# Mutating a nanobody against a DUF5618 family protein

The target is a DUF5618 family protein from Bacteroidota.

Target sequence: MKVTKENLADSSLDEAERYLANAREILQTKAGNGVPGYYADAKYVKMACNTAWNGVLVALDSKIPLPSRGNRKTVDFYKQYLTTKSRKVLNDFISAYNYLHLFSGYDGDVNRKTAQTGLELAESILDWCRRN

Starting nanobody, numbered sequentially along the chain: EVQLVESGGGLVQPGGSLRLSCAASGRTSSIILMAWYRQAPGKGRELVAGILSDGLTNYADSVKGRFTISRDNAKNTLYLQMNSLRPEDTAVYYCAALDINSDVNPYRLGDGDFYWGQGTLVTVSS

Predicted complex (target, then binder):
């Protein structure tokens, strides 16, 4: 098989999808059951949702060239890039930041709906990355 | 370069109400979240309620149905209406704001990425 830029980008997106699958597995097998609609253990909710957030970053890194100055992509860098590409994916990125990185990842919100919404946004962003 | 000033704390009996305010000033245009956190003696800081720039709210389970977060964009002020107060709500309440553009390490969000107010004490006791 010939190695192309498209094949390398697909490999990176496969890795990003592995991050999302890992996040779902952590939620299903380790976060436990609280009262209906909730996980029991915020530690694993944080771990899972930060893993999913890292998957979003991996997917976007497959599409975005390195900054011309400096070697690190900041949140603002991703936001600026997406502003030039798609209003919808920009909004999904900001919402995924809030749900995965902030509410579930930083705050440890154990509401299943919060994590599920974040994962759906991550999947939407990965789907965009595959088509574009 | 965002300043947050809380007010409205005090002593209240169980079942009572208080309204906290947080006045924000400075460069507020890229703030994506304003939130109330609280810290009870000997415990870690926990989210009470947050409101996103698009108006979406999130609440800790322990306060749902009793507390309401809101924001007055014209006054650049965040509110927390606290009803049916319980002794377990006793804590220092902190206003926080997150500027998405200040998150320079996208893999790790920490307390240092937020702007914090000085805190206002709420005591719920007979």
């Amino acid at each position: 098989m010939k190695v192309t830029k498209e094949n390398l980008a697909d490999s990176s997106l496969d890795e990003a999808e592995r991050y999302l699958a890992n996040a779902r597995e952590i939620l299903q097998t380790k976060a436990g059951n609280g009262v209906p609609g909730y996980y029991a253990d915020a530690k694993y909710v944080k771990m899972a949702c930060n893993t999913a957030w890292n998957g979003v970053l991996v997917a976007l890194d497959s599409k975005i060239p390195l900054p011309s100055r400096g070697n690190r992509k900041t949140v603002d860098f991703y936001k600026q890039y997406l502003t030039t590409k798609s209003r919808k994916v920009l909004n999904d990125f900001i919402s995924a930041y809030n749900y995965l990185h902030l509410f579930s990842g930083y705050d440890g919100d154990v509401n299943r709906k919060t994590a599920q919404t974040g994962l759906e946004l991550a999947e939407s962003i990965l789907d965009w990355c595959r088509r574009n | 370069e965002v300043q947050l000033v809380e007010s409205g704390g005090g002593l209240v009996q169980p079942g009572g109400s208080l309204r906290l305010s947080c006045a924000a000033s400075g460069r507020t245009s890229s703030i994506i979240l304003m939130a109330w956190y609280r810290q009870a003696p000997g415990k870690g800081r926990e989210l009470v309620a947050g409101i996103l720039s698009d108006g979406l709210t999130n609440y800790a389970d322990s306060v749902k149905g009793r507390f309401t977060i809101s924001r007055d964009n014209a006054k650049n002020t965040l509110y927390l209406q606290m009803n049916s107060l319980r002794p377990e709500d006793t804590a220092v309440y902190y206003c926080a704001a997150l500027d998405i553009n200040s998150d320079v390490n996208p893999y790790r969000l920490g307390d240092g990425d937020f702007y914090w107010g000085q805190g206002t004490l709420v005591t719920v006791s007979s």

All structures and binding outcomes here are computational estimates, and none has been measured.

## D103→P

This CDR3 mutant ranks worse than the starting design. The binder's D103 lies against target V75 and Y97 and hydrogen-bonds to target Y97 and H101. Proline cannot make those side-chain bonds, which may matter when nothing else in the loop changes, but the mutant cannot be placed reliably on the target.

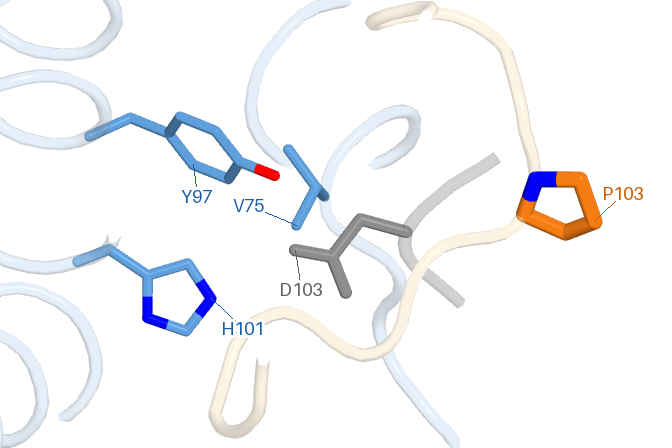
D103→P laid onto the earlier pose, with the old side chain in gray, the new one in orange and target V75, Y97 and H101 in blue. The close-ups each come from a single predicted structure, whose polar contacts are dashed; a bond that most other predictions lack is treated as absent in the text.

## L33→N/L52→M/R108→Y/G110→P

Predicted affinity falls sharply from the start. Originally, L33 in CDR1 covers target L102 and F103, and L52 in CDR2 meets target N98 and F103, while R108 and G110 in CDR3 only graze the target. A polar asparagine may suit that hydrophobic patch poorly, though the binding geometry is uncertain and any of the mutations could contribute.

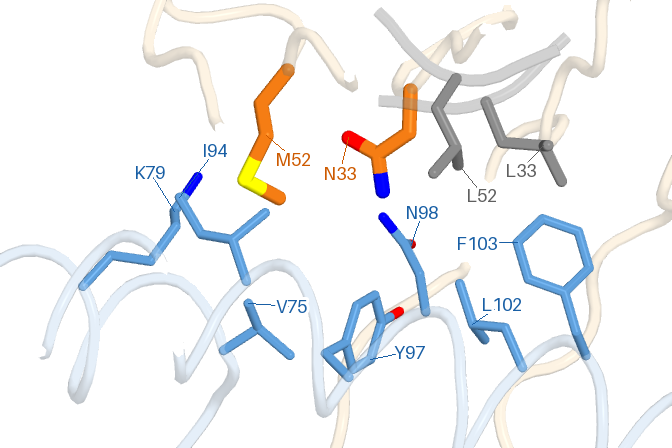
L33→N and L52→M, with target residues including N98, L102 and F103.

## L52→F/N101→H/R108→H/D111→E

This combination is a far poorer predicted binder than the start. It enlarges the leucine beside target N98 and F103, and replaces CDR3 residues that rest on target D76 (N101), skim target H101 (R108) and hydrogen-bond to target Y106 (D111). Glutamate keeps the charge but may overreach that bond; without a dependable structure, the cause stays open.

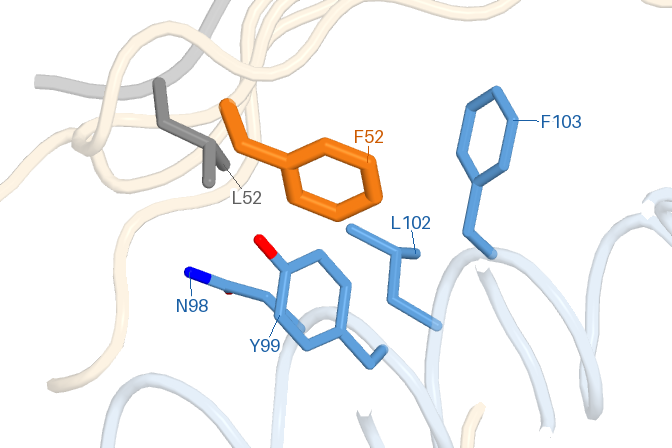
L52→F beside target N98, Y99, L102 and F103.

## L98→I/N101→Y/Y107→Q/D111→Y

The mutant greatly underperforms the start in silico. In the original CDR3, L98 sits on target Y97 and L102, and Y107 lies along target N54 and L57 while bonding to target D61. Glutamine lacks the ring's packing surface, and the new tyrosines add bulk where smaller residues meet target D76 and Y106. These are possible costs only, since no trustworthy complex emerges.

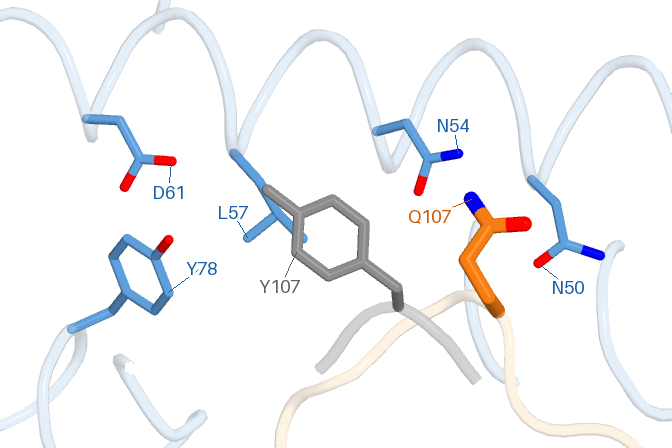
Y107→Q superimposed on the earlier pose, near target N54, L57 and D61.

## P106→V

Valine here ranks worse than the starting proline. P106, in CDR3, nestles among target L57, K73, T74 and Y78, and its backbone hydrogen-bonds to target W53 and H101. Valine is also nonpolar, so the loss may concern the backbone restraint of the proline ring, although the mutant's own contacts are unresolved.

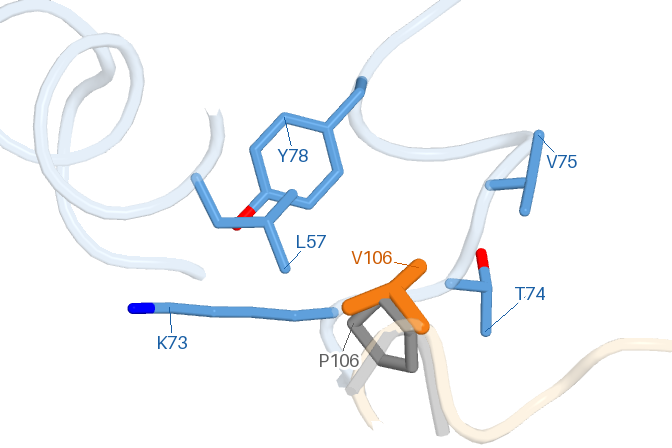
P106→V among target L57, K73, T74, V75 and Y78.

## N58→H/D103→M/V104→N/L109→Q

Together these rank far worse than the start. Before mutation, N58 in CDR2 touches target F103 and bonds to target D109; in CDR3, D103 bonds to target Y97 and H101, V104 makes only glancing contact, and L109 rests on target H101, L102 and Y106. Methionine forfeits polar bonds and glutamine puts an amide into a largely hydrophobic contact. Either could hurt, but the modelled complex is too uncertain to tell.

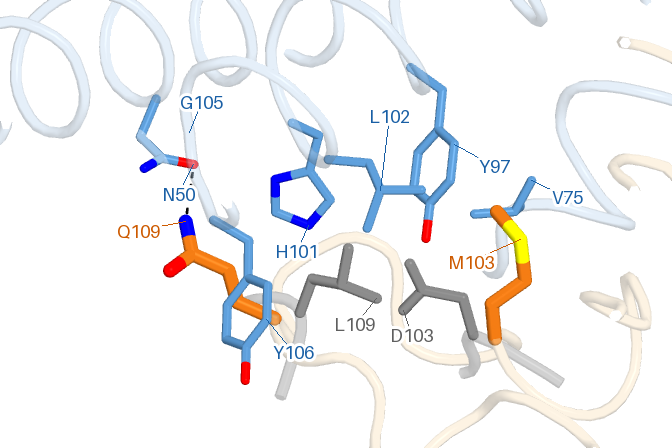
D103→M and L109→Q, with target residues including Y97, H101, L102 and Y106.

## S102→D

Predicted affinity falls below that of the start. S102, in CDR3, has no consistent partner on the target and the mutant has no well-defined placement, so contacts do not explain the result.

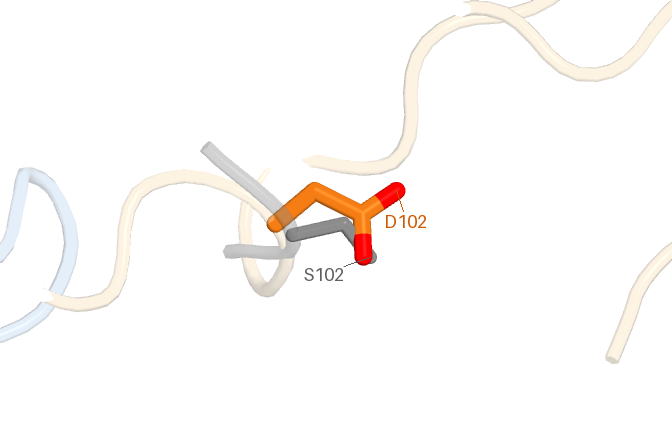
S102→D laid onto the earlier pose, with no target residue close enough to draw.

## L109→P

This single CDR3 mutation gives a much poorer predicted binder than the start. Proline is too short to reproduce leucine's reach across target H101, L102 and Y106, and it removes a backbone NH. Lost packing or a distorted loop could be responsible, though no reliable structure distinguishes them.

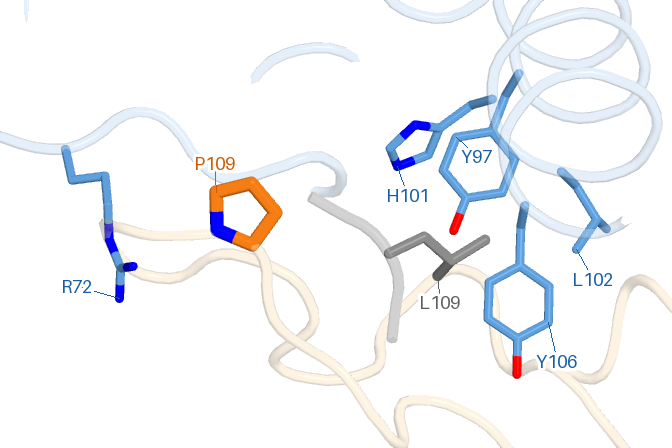
L109→P overlaid on the earlier pose, near target H101, L102 and Y106.

## I32→T

The mutant ranks far worse than the start. I32, in CDR1, leans on target Y97, and threonine keeps its branched shape while being smaller and more polar. Where the mutant sits is unclear, so the drop does not establish that this contact is needed.

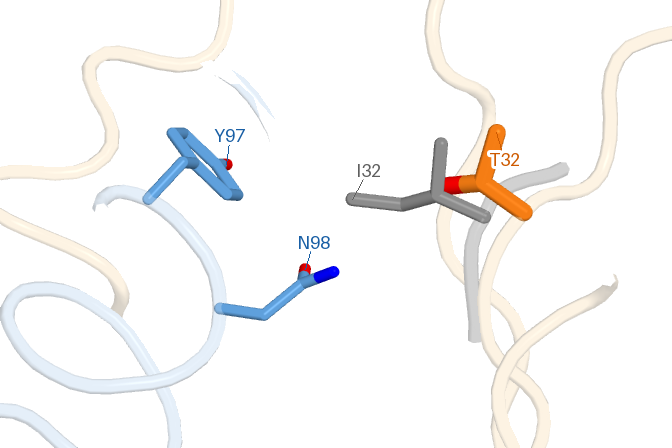
I32→T laid onto the earlier pose, beside target Y97 and N98.

## V104→F/Y107→Q/R108→Y/G110→V

Predicted affinity falls steeply, and the start remains the best design so far. The binder's V104, R108 and G110 lie at the fringe of the interface, whereas its Y107 engages target N54, L57 and D61. Losing that tyrosine may be costly, as may replacing a flexible glycine in CDR3, but the effects are not separated and the new contacts are unknown.

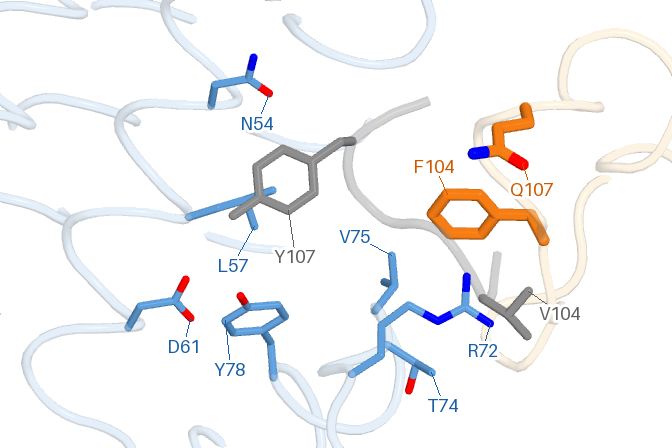
Y107→Q and V104→F on the earlier pose, with target residues including L57, D61, R72 and V75.

## L33→Y/N101→D/D103→P/V104→I

This mutant ranks far better than the start and becomes the best design so far. In CDR1, Y33 preserves leucine's packing on target L102 and F103 and adds a hydrogen bond to target D107. A ring tipped with a hydroxyl suits a hydrophobic patch bordered by an acid.

In CDR3, D101 forms a salt bridge with target K79, despite lying near the like charge of target D76, the asparagine's former partner. I104 settles against target V75 and bonds to it backbone to backbone, where valine only brushed the neighboring loop. P103 gives up aspartate's bonds and merely skims target R72 and T74.

Elsewhere, binder L52 gains target Y99 and binder I100 gains target I94, while binder P106 loses its bond to target H101 and binder Y107 leaves target N54. Since D103→P alone ranks worse, its companions apparently offset or accommodate it. No single mutation can take the credit, and all are carried forward.

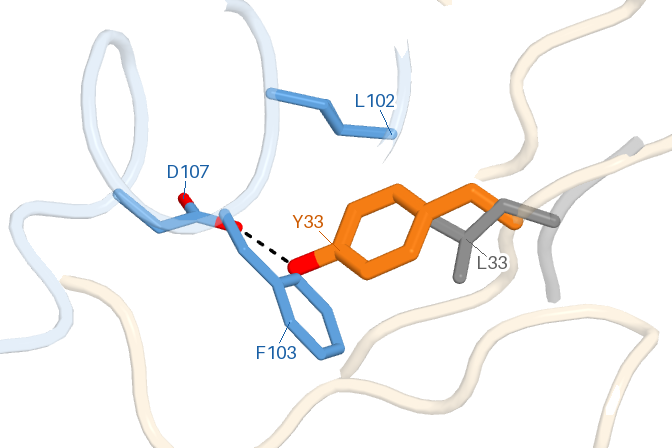
L33→Y with target L102, F103 and D107.

## P106→V in the new background

The mutant underperforms the best design so far in silico. V106 retains proline's packing partners and its backbone bond to target W53, adding contact with target V75 and a backbone bond to target K73. Binder I100 shifts from target I94 to Y97. The added contacts do not account for a decline; because valine ranks worse in both backgrounds, proline's shaping of the loop is a reasonable inference.

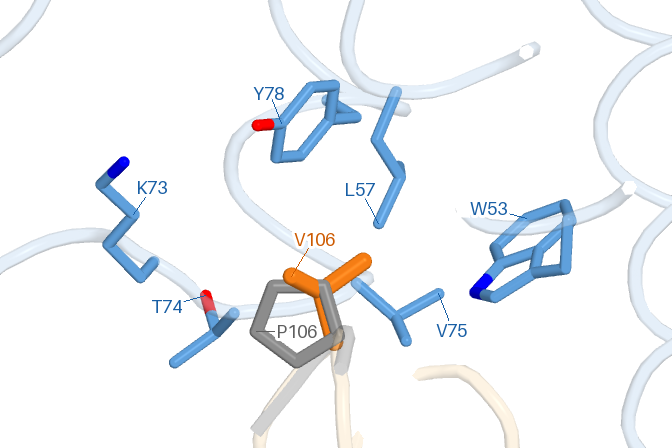
P106→V surrounded by target W53, L57, K73, T74, V75 and Y78.

## I104→Y

Tyrosine makes a far poorer predicted binder than the best design so far. It still touches target V75 and gains packing and a hydrogen bond with target Y97, but the backbone bond to V75 disappears. Binder Y37, in the framework, picks up target Y106, and binder L52 loses target Y99. The large ring may pull CDR3 out of a main-chain pairing worth more than the new contacts.

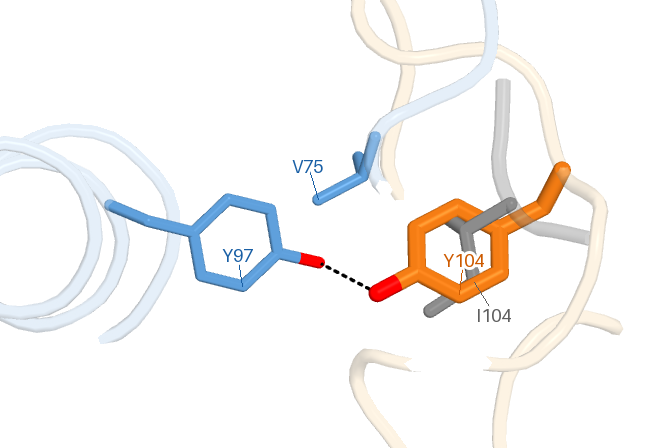
I104→Y next to target V75 and Y97.

## Y33→L/P103→D/P106→V/G110→S

Predicted affinity falls relative to the best design so far, which is kept. Binder L33 still covers target L102 and F103 but cannot bond to target D107, and the restored D103 only grazes target T74 without recovering its original bonds. Binder V106 again bonds to the backbone of target K73, and S110, like the glycine it replaces, hardly meets target Y106.

Nearby, binder Y107 loses its bond to target D61, and binder L109 comes away from target H101 and L102. These losses plausibly contribute, though they cannot be traced to one mutation.

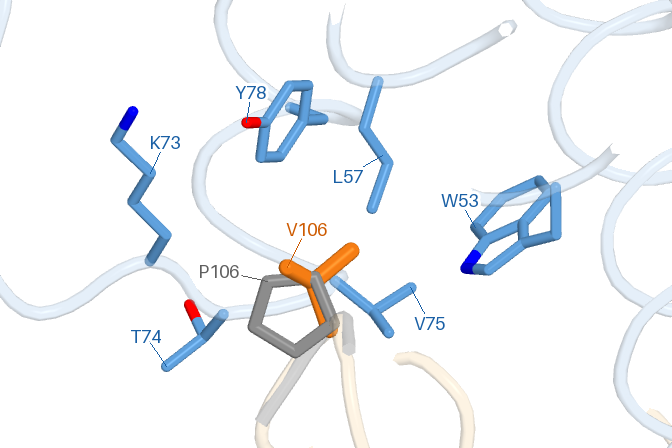
P106→V within the combined mutant, with target W53, L57, K73, T74, V75 and Y78.

## I32→N

This mutant outperforms the best design so far in silico and replaces it. Isoleucine's contact with target Y97 goes, and N32 finds no lasting partner. Binder I100 moves onto Y97, leaving target K79 and I94; binder Y37 gains target Y106, and binder L52 loses target Y99.

Vacating this spot may let CDR3 settle differently. Polarity alone is no explanation, since I32→T ranks far worse in the starting design, and the difference could lie in either the side chain or the background.

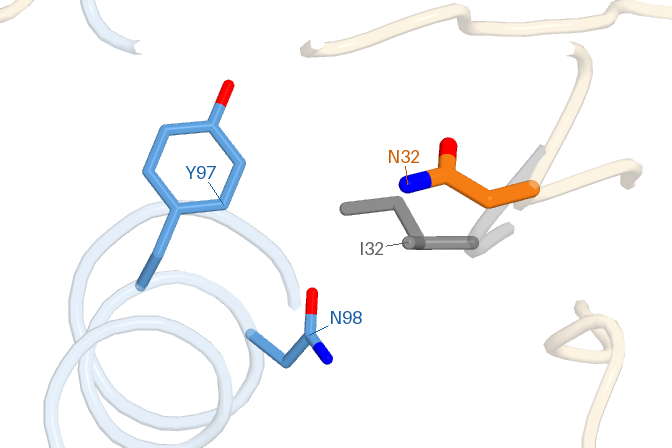
I32→N beside target Y97 and N98.

## The resulting design and what the target favors

The best design overall carries I32→N/L33→Y/N101→D/D103→P/V104→I. It ranks far better than the start, and its interface is predicted with confidence.

Final sequence: EVQLVESGGGLVQPGGSLRLSCAASGRTSSINYMAWYRQAPGKGRELVAGILSDGLTNYADSVKGRFTISRDNAKNTLYLQMNSLRPEDTAVYYCAALDIDSPINPYRLGDGDFYWGQGTLVTVSS

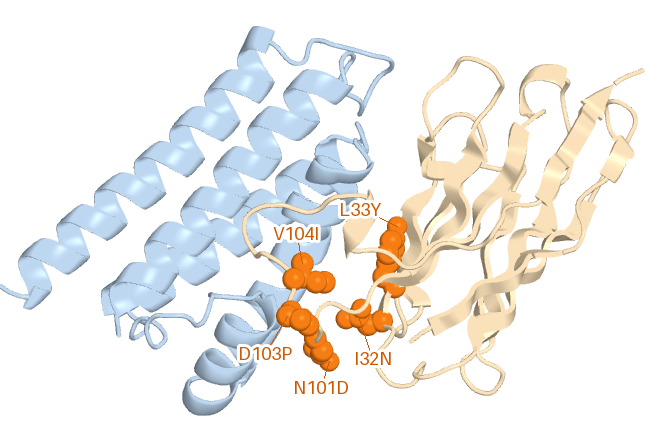
The final complex, with the target in pale blue, the binder in pale orange and side chains that differ from the start as orange spheres.

The predictions favor nonpolar and aromatic cover over target Y97, L102, F103 and Y106, supplied by binder Y33, Y37, L52, L56, L98, I100, L109 and F114. Around it they favor matched polar groups: tyrosines at binder positions 33 and 37 for target D107, tyrosine at 107 for target D61, and aspartates at 101 and 111 for target K79 and Y106. Most of these preferences rest on modelled contacts or combined mutations.

Single mutants give firmer guidance in CDR3, favoring isoleucine over tyrosine at 104, where the backbone pairs with target V75, proline over valine at 106, and leucine over proline at 109. In the starting background, the predictions also argue against S102→D and I32→T. Binder P103 and N32 are supported only alongside the other retained mutations, so neither should be assumed to transfer alone.